The target is the damage-inducible protein DinB from a Gemmatimonadota bacterium, or possibly a single domain of it.

Target sequence: MSLSAHLIAQLDAELDASKRVIERIPESMYAWQPHDKSFKALDLATHVANLISWGAMILTTEDLDFASEEMQNWKPPTADTAGEVLQLLEQNGAQVRGILGSMSDEDLETSWTMRMGEQIYSSDPRHFAFARWVLAHQAHHRGQLTVYLRLRDVPVPGIFGPSADETEM

Its binding site spans helices, strands and loops, mixing aromatic and methionine side chains with histidines and other polar groups. The binder is a helical miniprotein of 84 residues.

Starting binder sequence: GADKFEKRFDKMLEKFLAEKDGPGAREALSDFQDEYNELKKEIEEAIKNEKDKDEKKEIEKYFKKMKATFAKEVGEFRIAHYAN

Here is the predicted structure of the unmutated complex.
Amino acid sequence: MSLSAHLIAQLDAELDASKRVIERIPESMYAWQPHDKSFKALDLATHVANLISWGAMILTTEDLDFASEEMQNWKPPTADTAGEVLQLLEQNGAQVRGILGSMSDEDLETSWTMRMGEQIYSSDPRHFAFARWVLAHQAHHRGQLTVYLRLRDVPVPGIFGPSADETEM
Amino acid sequence: GADKFEKRFDKMLEKFLAEKDGPGAREALSDFQDEYNELKKEIEEAIKNEKDKDEKKEIEKYFKKMKATFAKEVGEFRIAHYAN
């Protein structure tokens, strides 16, 4: 199985999981946060969806420089509803799946660099960077979001098998 | 001179640092970016119009320092609040 086929299969599983969690967020939770240093619920969901778009950047550029003028001016996308977040998730997923489908194993073995000016934070094969900074990273934040649901008495979907609220997968 | 730009930047940086760990942190970053870009434009104009070579060098030296500080603070915020 090619690296791209493997990553697409994982991406599709992650997109489905994140869709099922995000669609549970009621409007009453949008502005709620469990702590001053935490995301508000809708912003966290938006961040999950936006992290998929980092996949396009990792797959099509040589690096991300946090000190660049582009990054200094960059502001994250916003969404007003969970429905808009789901549209963003779907659009980013389709974009990234298309890019992965065009890439060979050789393309995915090339390095991608994360840095702050001349300070290199990491330089890894694109397939590893994608798995870490897109797939694992958005799943990390999705895990945070399931705790938000529980704290607000919203049913948590089954993702890796049943949940306490849901016995069907 | 550079002193007025430094005082203005220090004030906006102090405000951002005070707000960056609170409930409005992401809005504080957006405000900081907007205020910085306005100041950046004013400094660029001041450099273009300055005829005293020593004064121009002082403004340019400060501008380089200010840009480095802003880039570091914004980048670190993003790592702390969006990547993590």
């Amino acid at each position: 199985m090619s690296l791209s086929a493997h990553l697409i299969a994982q991406l599709d599983a992650e997109l489905d999981a994140s869709k099922r969690v995000i669609e549970r967020i009621p409007e009453s939770m949008y502005a709620w946060q469990p702590h001053d240093k935490s995301f508000k619920a809708l912003d966290l969901a938006t961040h999950v969806a936006n992290l998929i778009s980092w996949g396009a950047m990792i797959l099509t550029t040589e690096d991300l420089d946090f000190a660049s003028e582009e990054m200094q001016n960059w502001k994250p996308p916003t969404a007003d509803t969970a429905g808009e977040v789901l549209q963003l998730l779907e659009q980013n997923g389709a974009q990234v799946r298309g890019i992965l489908g065009s890439m060979s194993d050789e393309d995915l073995e090339t390095s991608w660099t994360m840095r702050m000016g001349e300070q290199i934070y990491s330089s890894d094969p694109r397939h590893f960077a994608f798995a870490r900074w897109v797939l694992a990273h958005q799943a990390h934040h999705r895990g945070q979001l399931t705790v938000y649901l529980r704290l607000r008495d919203v049913p948590v979907p089954g993702i890796f098998g049943p949940s306490a609220d849901e016995t069907e997968m | 001179g550079a002193d007025k730009f430094e005082k203005r930047f220090d004030k906006m940086l102090e405000k951002f640092l005070a707000e960056k760990d609170g409930p409005g942190a992401r809005e504080a970053l957006s405000d900081f970016q907007d205020e910085y870009n306005e100041l950046k434009k004013e400094i660029e104009e001041a450099i273009k119009n300055e005829k005293d070579k020593d004064e121009k060098k002082e403004i340019e030296k400060y501008f380089k320092k200010m840009k480095a500080t802003f880039a570091k603070e914004v980048g670190e915020f993003r790592i702390a609040h969006y990547a993590n």

All structures and changes in binding described here are computed predictions, unconfirmed by measurement. Each variant is made from the best design so far and compared with it.

In the binder's second helix, Gln33 hydrogen-bonds to the backbone of target Gln72 and Trp74 and rests against Lys75. Should valine in place of Gln33 be avoided? Yes, predicted binding drops. Valine touches target Asn73, but its side chain cannot form hydrogen bonds, which probably explains the loss.

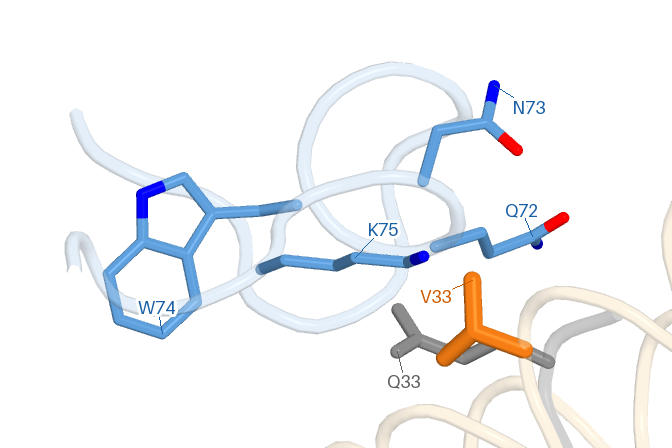
Valine in place of binder Gln33 near target Gln72, Asn73, Trp74 and Lys75, with the old side chain gray, the new one orange and target residues blue. Only one of the repeated predictions is pictured each time, with dashes for its possible hydrogen bonds; some don't hold up in repeat predictions, and the text doesn't count them.

Binder Arg26, in the same helix, lies against target Phe39. Is proline in place of Arg26 something I'd regret ordering? Probably; modelled binding gets worse. The proline cannot be placed reliably, so its contacts are unknown. It lacks a backbone amide hydrogen and may disturb the helix.

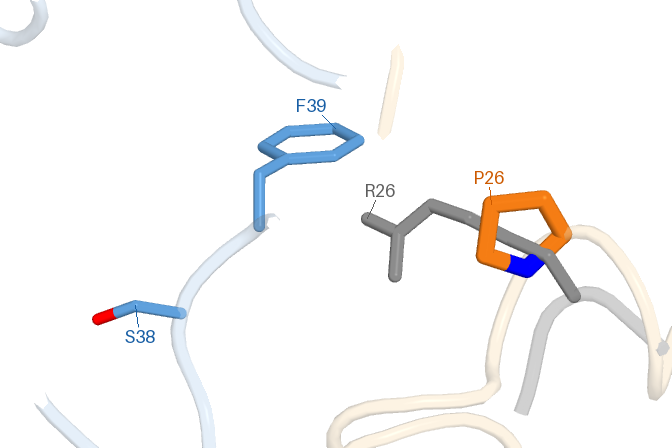
Proline in place of binder Arg26, with target Ser38 and Phe39.

Binder Ser30 hydrogen-bonds to target Lys75, while Glu76, in the third helix, grazes target Met116. Is lysine in place of Ser30, with alanine in place of Glu76, beneficial, detrimental or neutral? Detrimental, by a large predicted margin. Neither new residue has a dependable modelled position. Repulsion between the new lysine and target Lys75 is plausible, but the two changes cannot be judged separately.

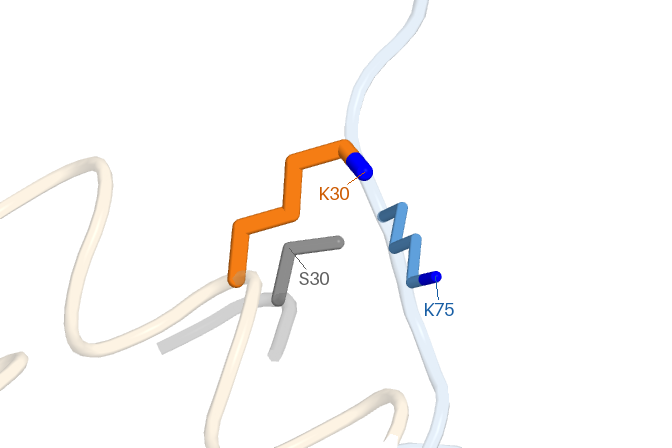
Lysine in place of binder Ser30, with target Lys75.

Binder Arg26 contacts target Phe39, and the backbone of Ala83, ending the third helix, hydrogen-bonds to target His137. Does tyrosine in place of Arg26, with aspartate in place of Ala83, enhance binding? No, it reduces predicted binding. Tyrosine keeps the Phe39 contact, whereas aspartate loses the hydrogen bond and only brushes target His137, His140 and His141. That makes aspartate the likelier cause, though it is not tested alone.

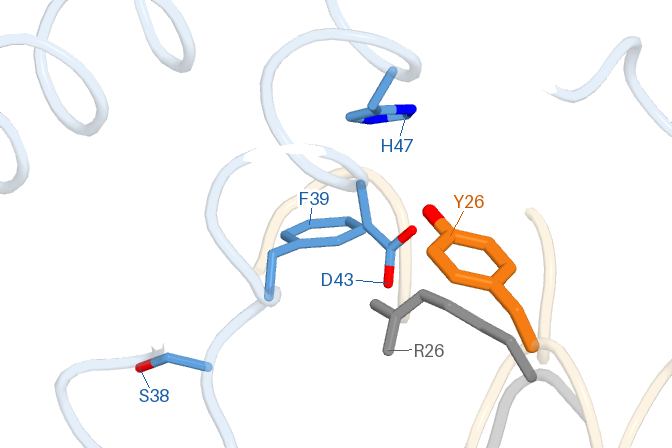
Tyrosine in place of binder Arg26, with target Ser38, Phe39, Asp43 and His47.

Binder Val74, in the third helix, lightly touches target Met71 and Gln72. Should serine in place of Val74 be avoided? Not necessarily; it is predicted to be about neutral. Serine still skims Gln72, and such marginal contact presumably leaves little to lose. Valine stays.

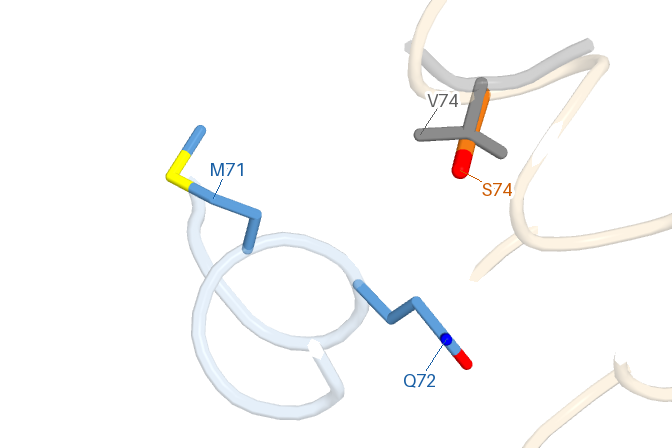
Serine in place of binder Val74, with target Met71 and Gln72.

Binder Glu27, in the second helix, only just reaches target Lys40. Would I regret ordering glutamine in place of Glu27? Not really; computed binding is essentially unchanged. Glutamine makes no lasting target contact, suggesting that the original charge pairing contributes little. Glutamate stays.

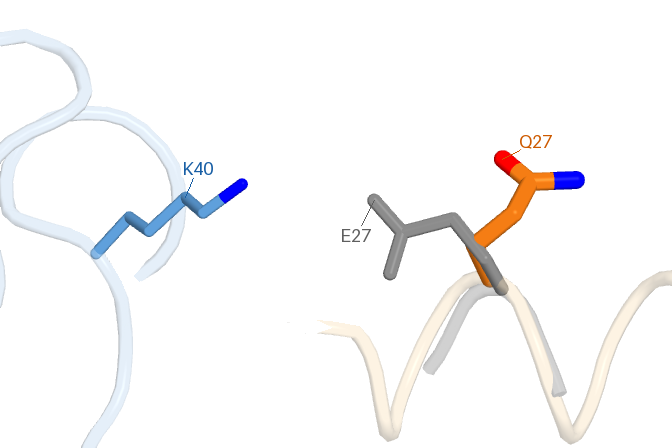
Glutamine in place of binder Glu27, with target Lys40.

Binder Arg78, in the third helix, leans on target Met71 and Trp74 and hydrogen-bonds to their backbone. Which label fits leucine in place of Arg78: beneficial, detrimental or neutral? Beneficial, in the prediction, and the change is kept. Leucine gives up the hydrogen bonds but nestles against target Phe66, Met71 and Trp74, and binder Tyr82 now meets Trp74 too. This hydrophobic patch seems to suit a nonpolar side chain better than a charge that is costly to strip of water.

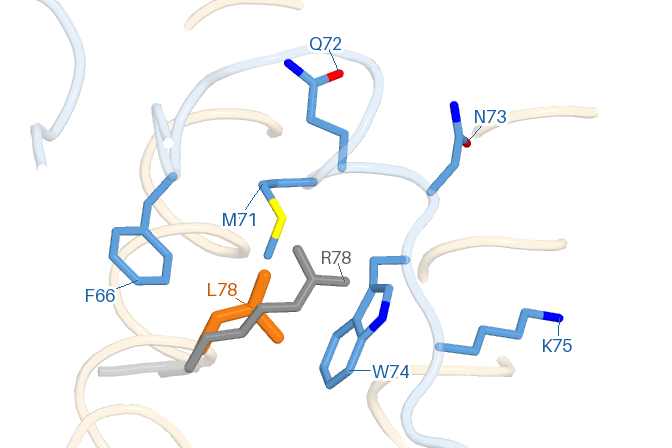
Leucine in place of binder Arg78, with target residues including Phe66, Met71 and Trp74.

Binder Leu29, in the second helix, grazes target Trp74 and Pro76, while Phe70, in the third, rests on target Gln72. Does lysine in place of Leu29, with histidine in place of Phe70, enhance binding? Yes, modelled binding improves, and both changes carry forward. Lysine hydrogen-bonds to the Gln72 backbone, and histidine keeps contact with Gln72. Binder Gln33 trades its backbone bonds for a hydrogen bond to target Asn73, lying against it and Gln72, while binder Ser30 loses its bond to target Lys75. The new polar arrangement may fit better, but neither change can be credited alone.

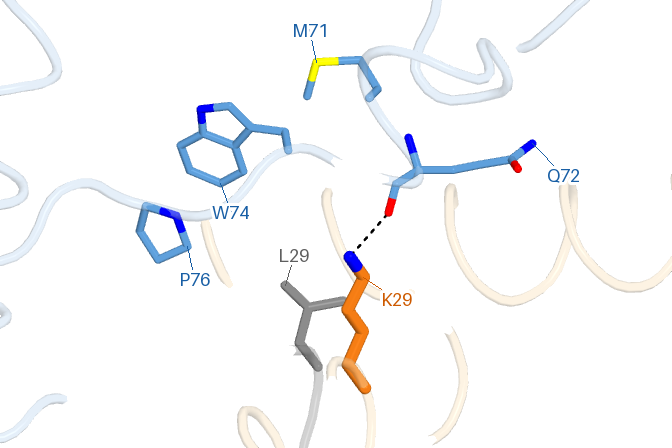
Lysine in place of binder Leu29, with target Met71, Gln72, Trp74 and Pro76.

Binder Phe9, in the first helix, has no persistent contact with the target. Should tyrosine in place of Phe9 be avoided? No, it boosts predicted binding and is retained. Tyrosine also stays clear of the target, and binder His70 loses contact with target Gln72. The contacts do not explain this gain.

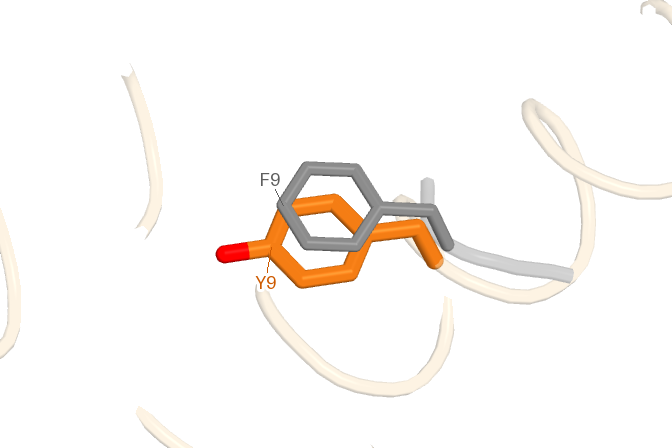
Tyrosine in place of binder Phe9, with no target residue near enough to draw.

Binder Asp34, in the second helix, starts out in a salt bridge with target Lys75 but by now only brushes it. Is threonine in place of Asp34 an order I'd regret? Not really; expected binding stays about the same. Threonine has no stable target contact, and the faded salt bridge probably offers little to forfeit. Aspartate stays.

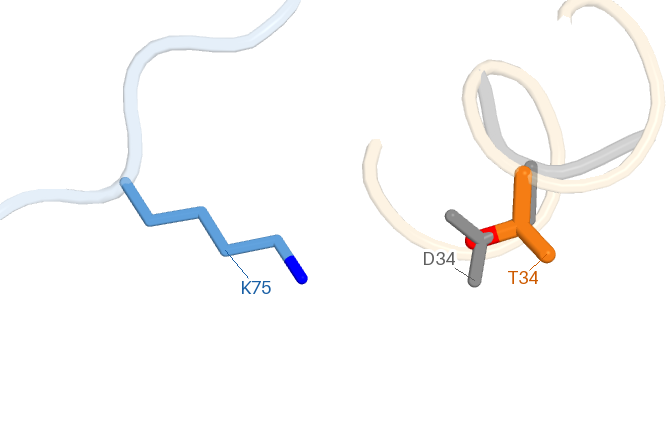
Threonine in place of binder Asp34, with target Lys75.

Asn84, the binder's C-terminal loop residue, now makes only glancing contact with target His137, His140 and His141. Is alanine in place of Asn84 beneficial, detrimental or neutral? It is predicted to be beneficial, and is adopted. Its backbone hydrogen-bonds to His141, and binder Ala83 gains contact with target Phe66. The smaller side chain may let the chain end settle closer.

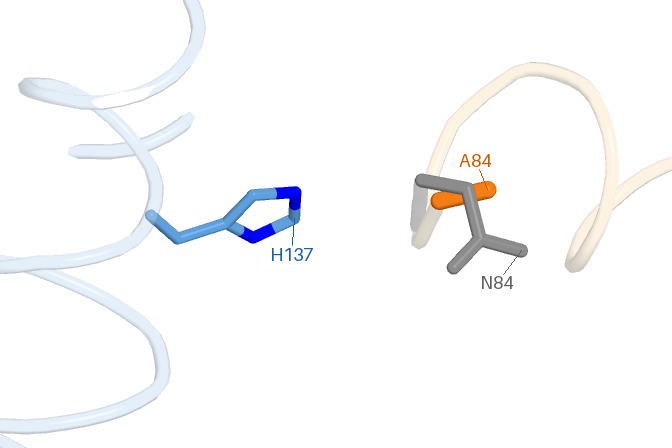
Alanine in place of binder Asn84, with target His137.

Binder Asn37, in the second helix, hydrogen-bonds to target Asn73, and His81, in the third, skims target Phe39. Does histidine in place of Asn37, with leucine in place of His81, enhance binding? No, computed binding falls sharply. Yet histidine keeps the Asn73 bond, leucine sits against Phe39, and binder Lys29 and Gln33 gain hydrogen bonds to the backbone of target Trp74 and Gln72, respectively. These contacts account for neither the drop nor which change causes it.

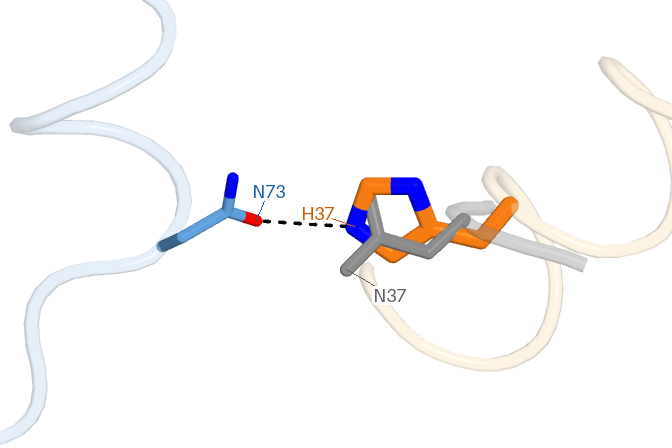
Histidine in place of binder Asn37, with target Asn73.

In the best design so far, binder Asn37 still hydrogen-bonds to target Asn73. Should leucine in place of Asn37 be avoided? Yes, modelled binding weakens. Leucine hardly reaches Asn73, and binder Ala83 loses its backbone bond to target His137. Losing these hydrogen bonds likely matters, although the histidine variant shows that keeping the Asn73 bond is no guarantee.

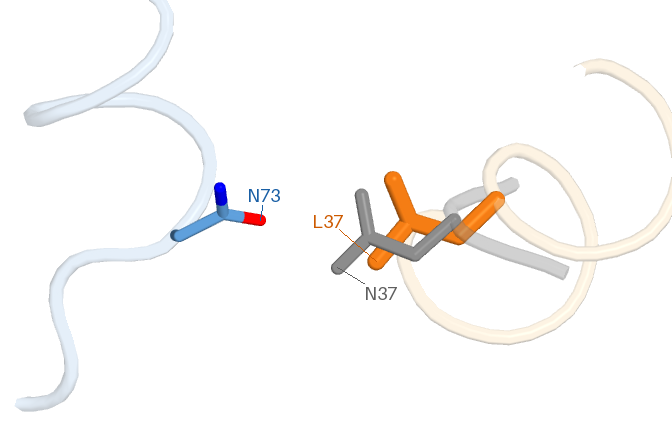
Leucine in place of binder Asn37, with target Asn73.

Binder Ile79, in the third helix, fits against target Phe66 and Tyr121. Would I regret ordering glycine in place of Ile79? Probably; predicted binding worsens. Only a faint contact with Phe66 survives. Glycine presumably leaves a gap beside the aromatic rings and may also loosen the helix.

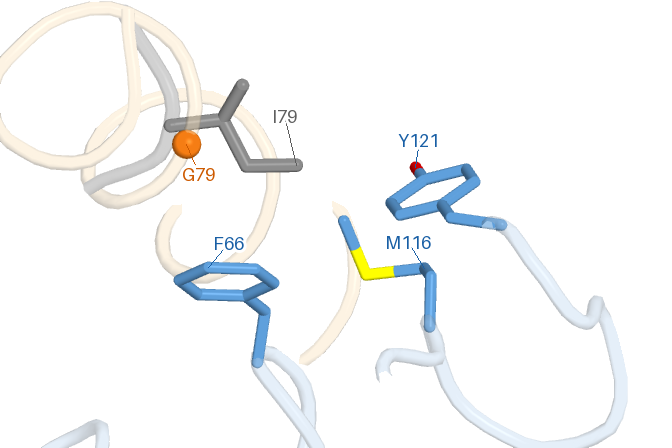
Glycine in place of binder Ile79, with target Phe66, Met116 and Tyr121.

Binder Ala83 now touches target Trp54 and Phe66, with its backbone bonded to His137. Which label suits glycine in place of Ala83: beneficial, detrimental or neutral? Detrimental, as modelled. The hydrogen bond remains, but both aromatic contacts vanish, as does the contact between binder Glu76 and target Met116. Alanine's methyl group seems to supply a small nonpolar fit that neither glycine nor aspartate reproduces.

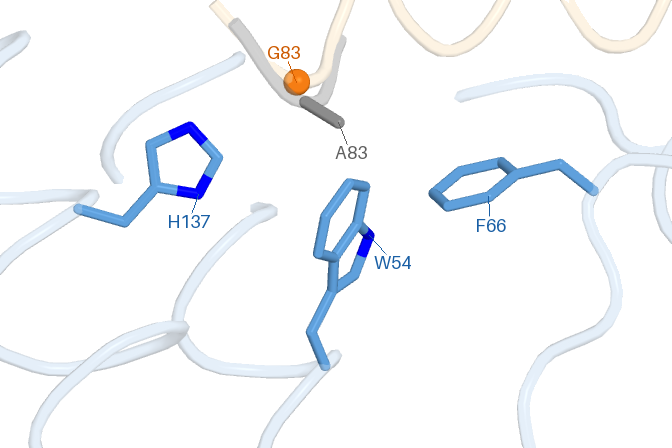
Glycine in place of binder Ala83, with target Trp54, Phe66 and His137.

The best design overall carries Tyr9, Lys29, His70, Leu78 and Ala84. It is predicted to bind far better than the starting design, with a confidently modelled interface.

Final binder sequence: GADKFEKRYDKMLEKFLAEKDGPGAREAKSDFQDEYNELKKEIEEAIKNEKDKDEKKEIEKYFKKMKATHAKEVGEFLIAHYAA

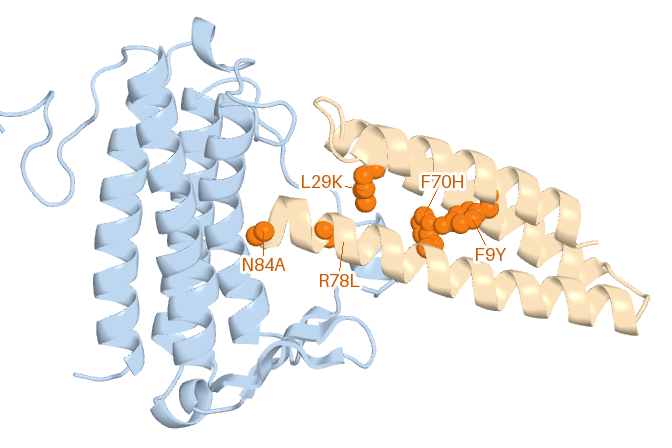
The final complex, with the target pale blue, the binder pale orange and side chains that differ from the start as orange spheres.

For this target, the predictions favor nonpolar side chains late in the binder's third helix: leucine at 78 against target Phe66 and Met71, isoleucine at 79 against Phe66 and Tyr121, and alanine at 83 against Trp54 and Phe66. Binder Tyr82, never varied, adds contacts with target His47, Trp74 and Pro76. A small residue at 84 is favored, its backbone bonding to target His141.

Along the second helix, they favor polar side chains, with Gln33 and Asn37 bonding to target Asn73 and Lys29 to the Gln72 backbone. Lys29 is supported only together with His70, and Tyr9 helps for unexplained reasons. Binder positions 27, 34 and 74 tolerate the replacements tried.

The predictions argue against valine at 33, leucine at 37, proline at 26 and glycine at 79 or 83. They also disfavor the pairs Tyr26 with Asp83 and, especially, Lys30 with Ala76 and His37 with Leu81.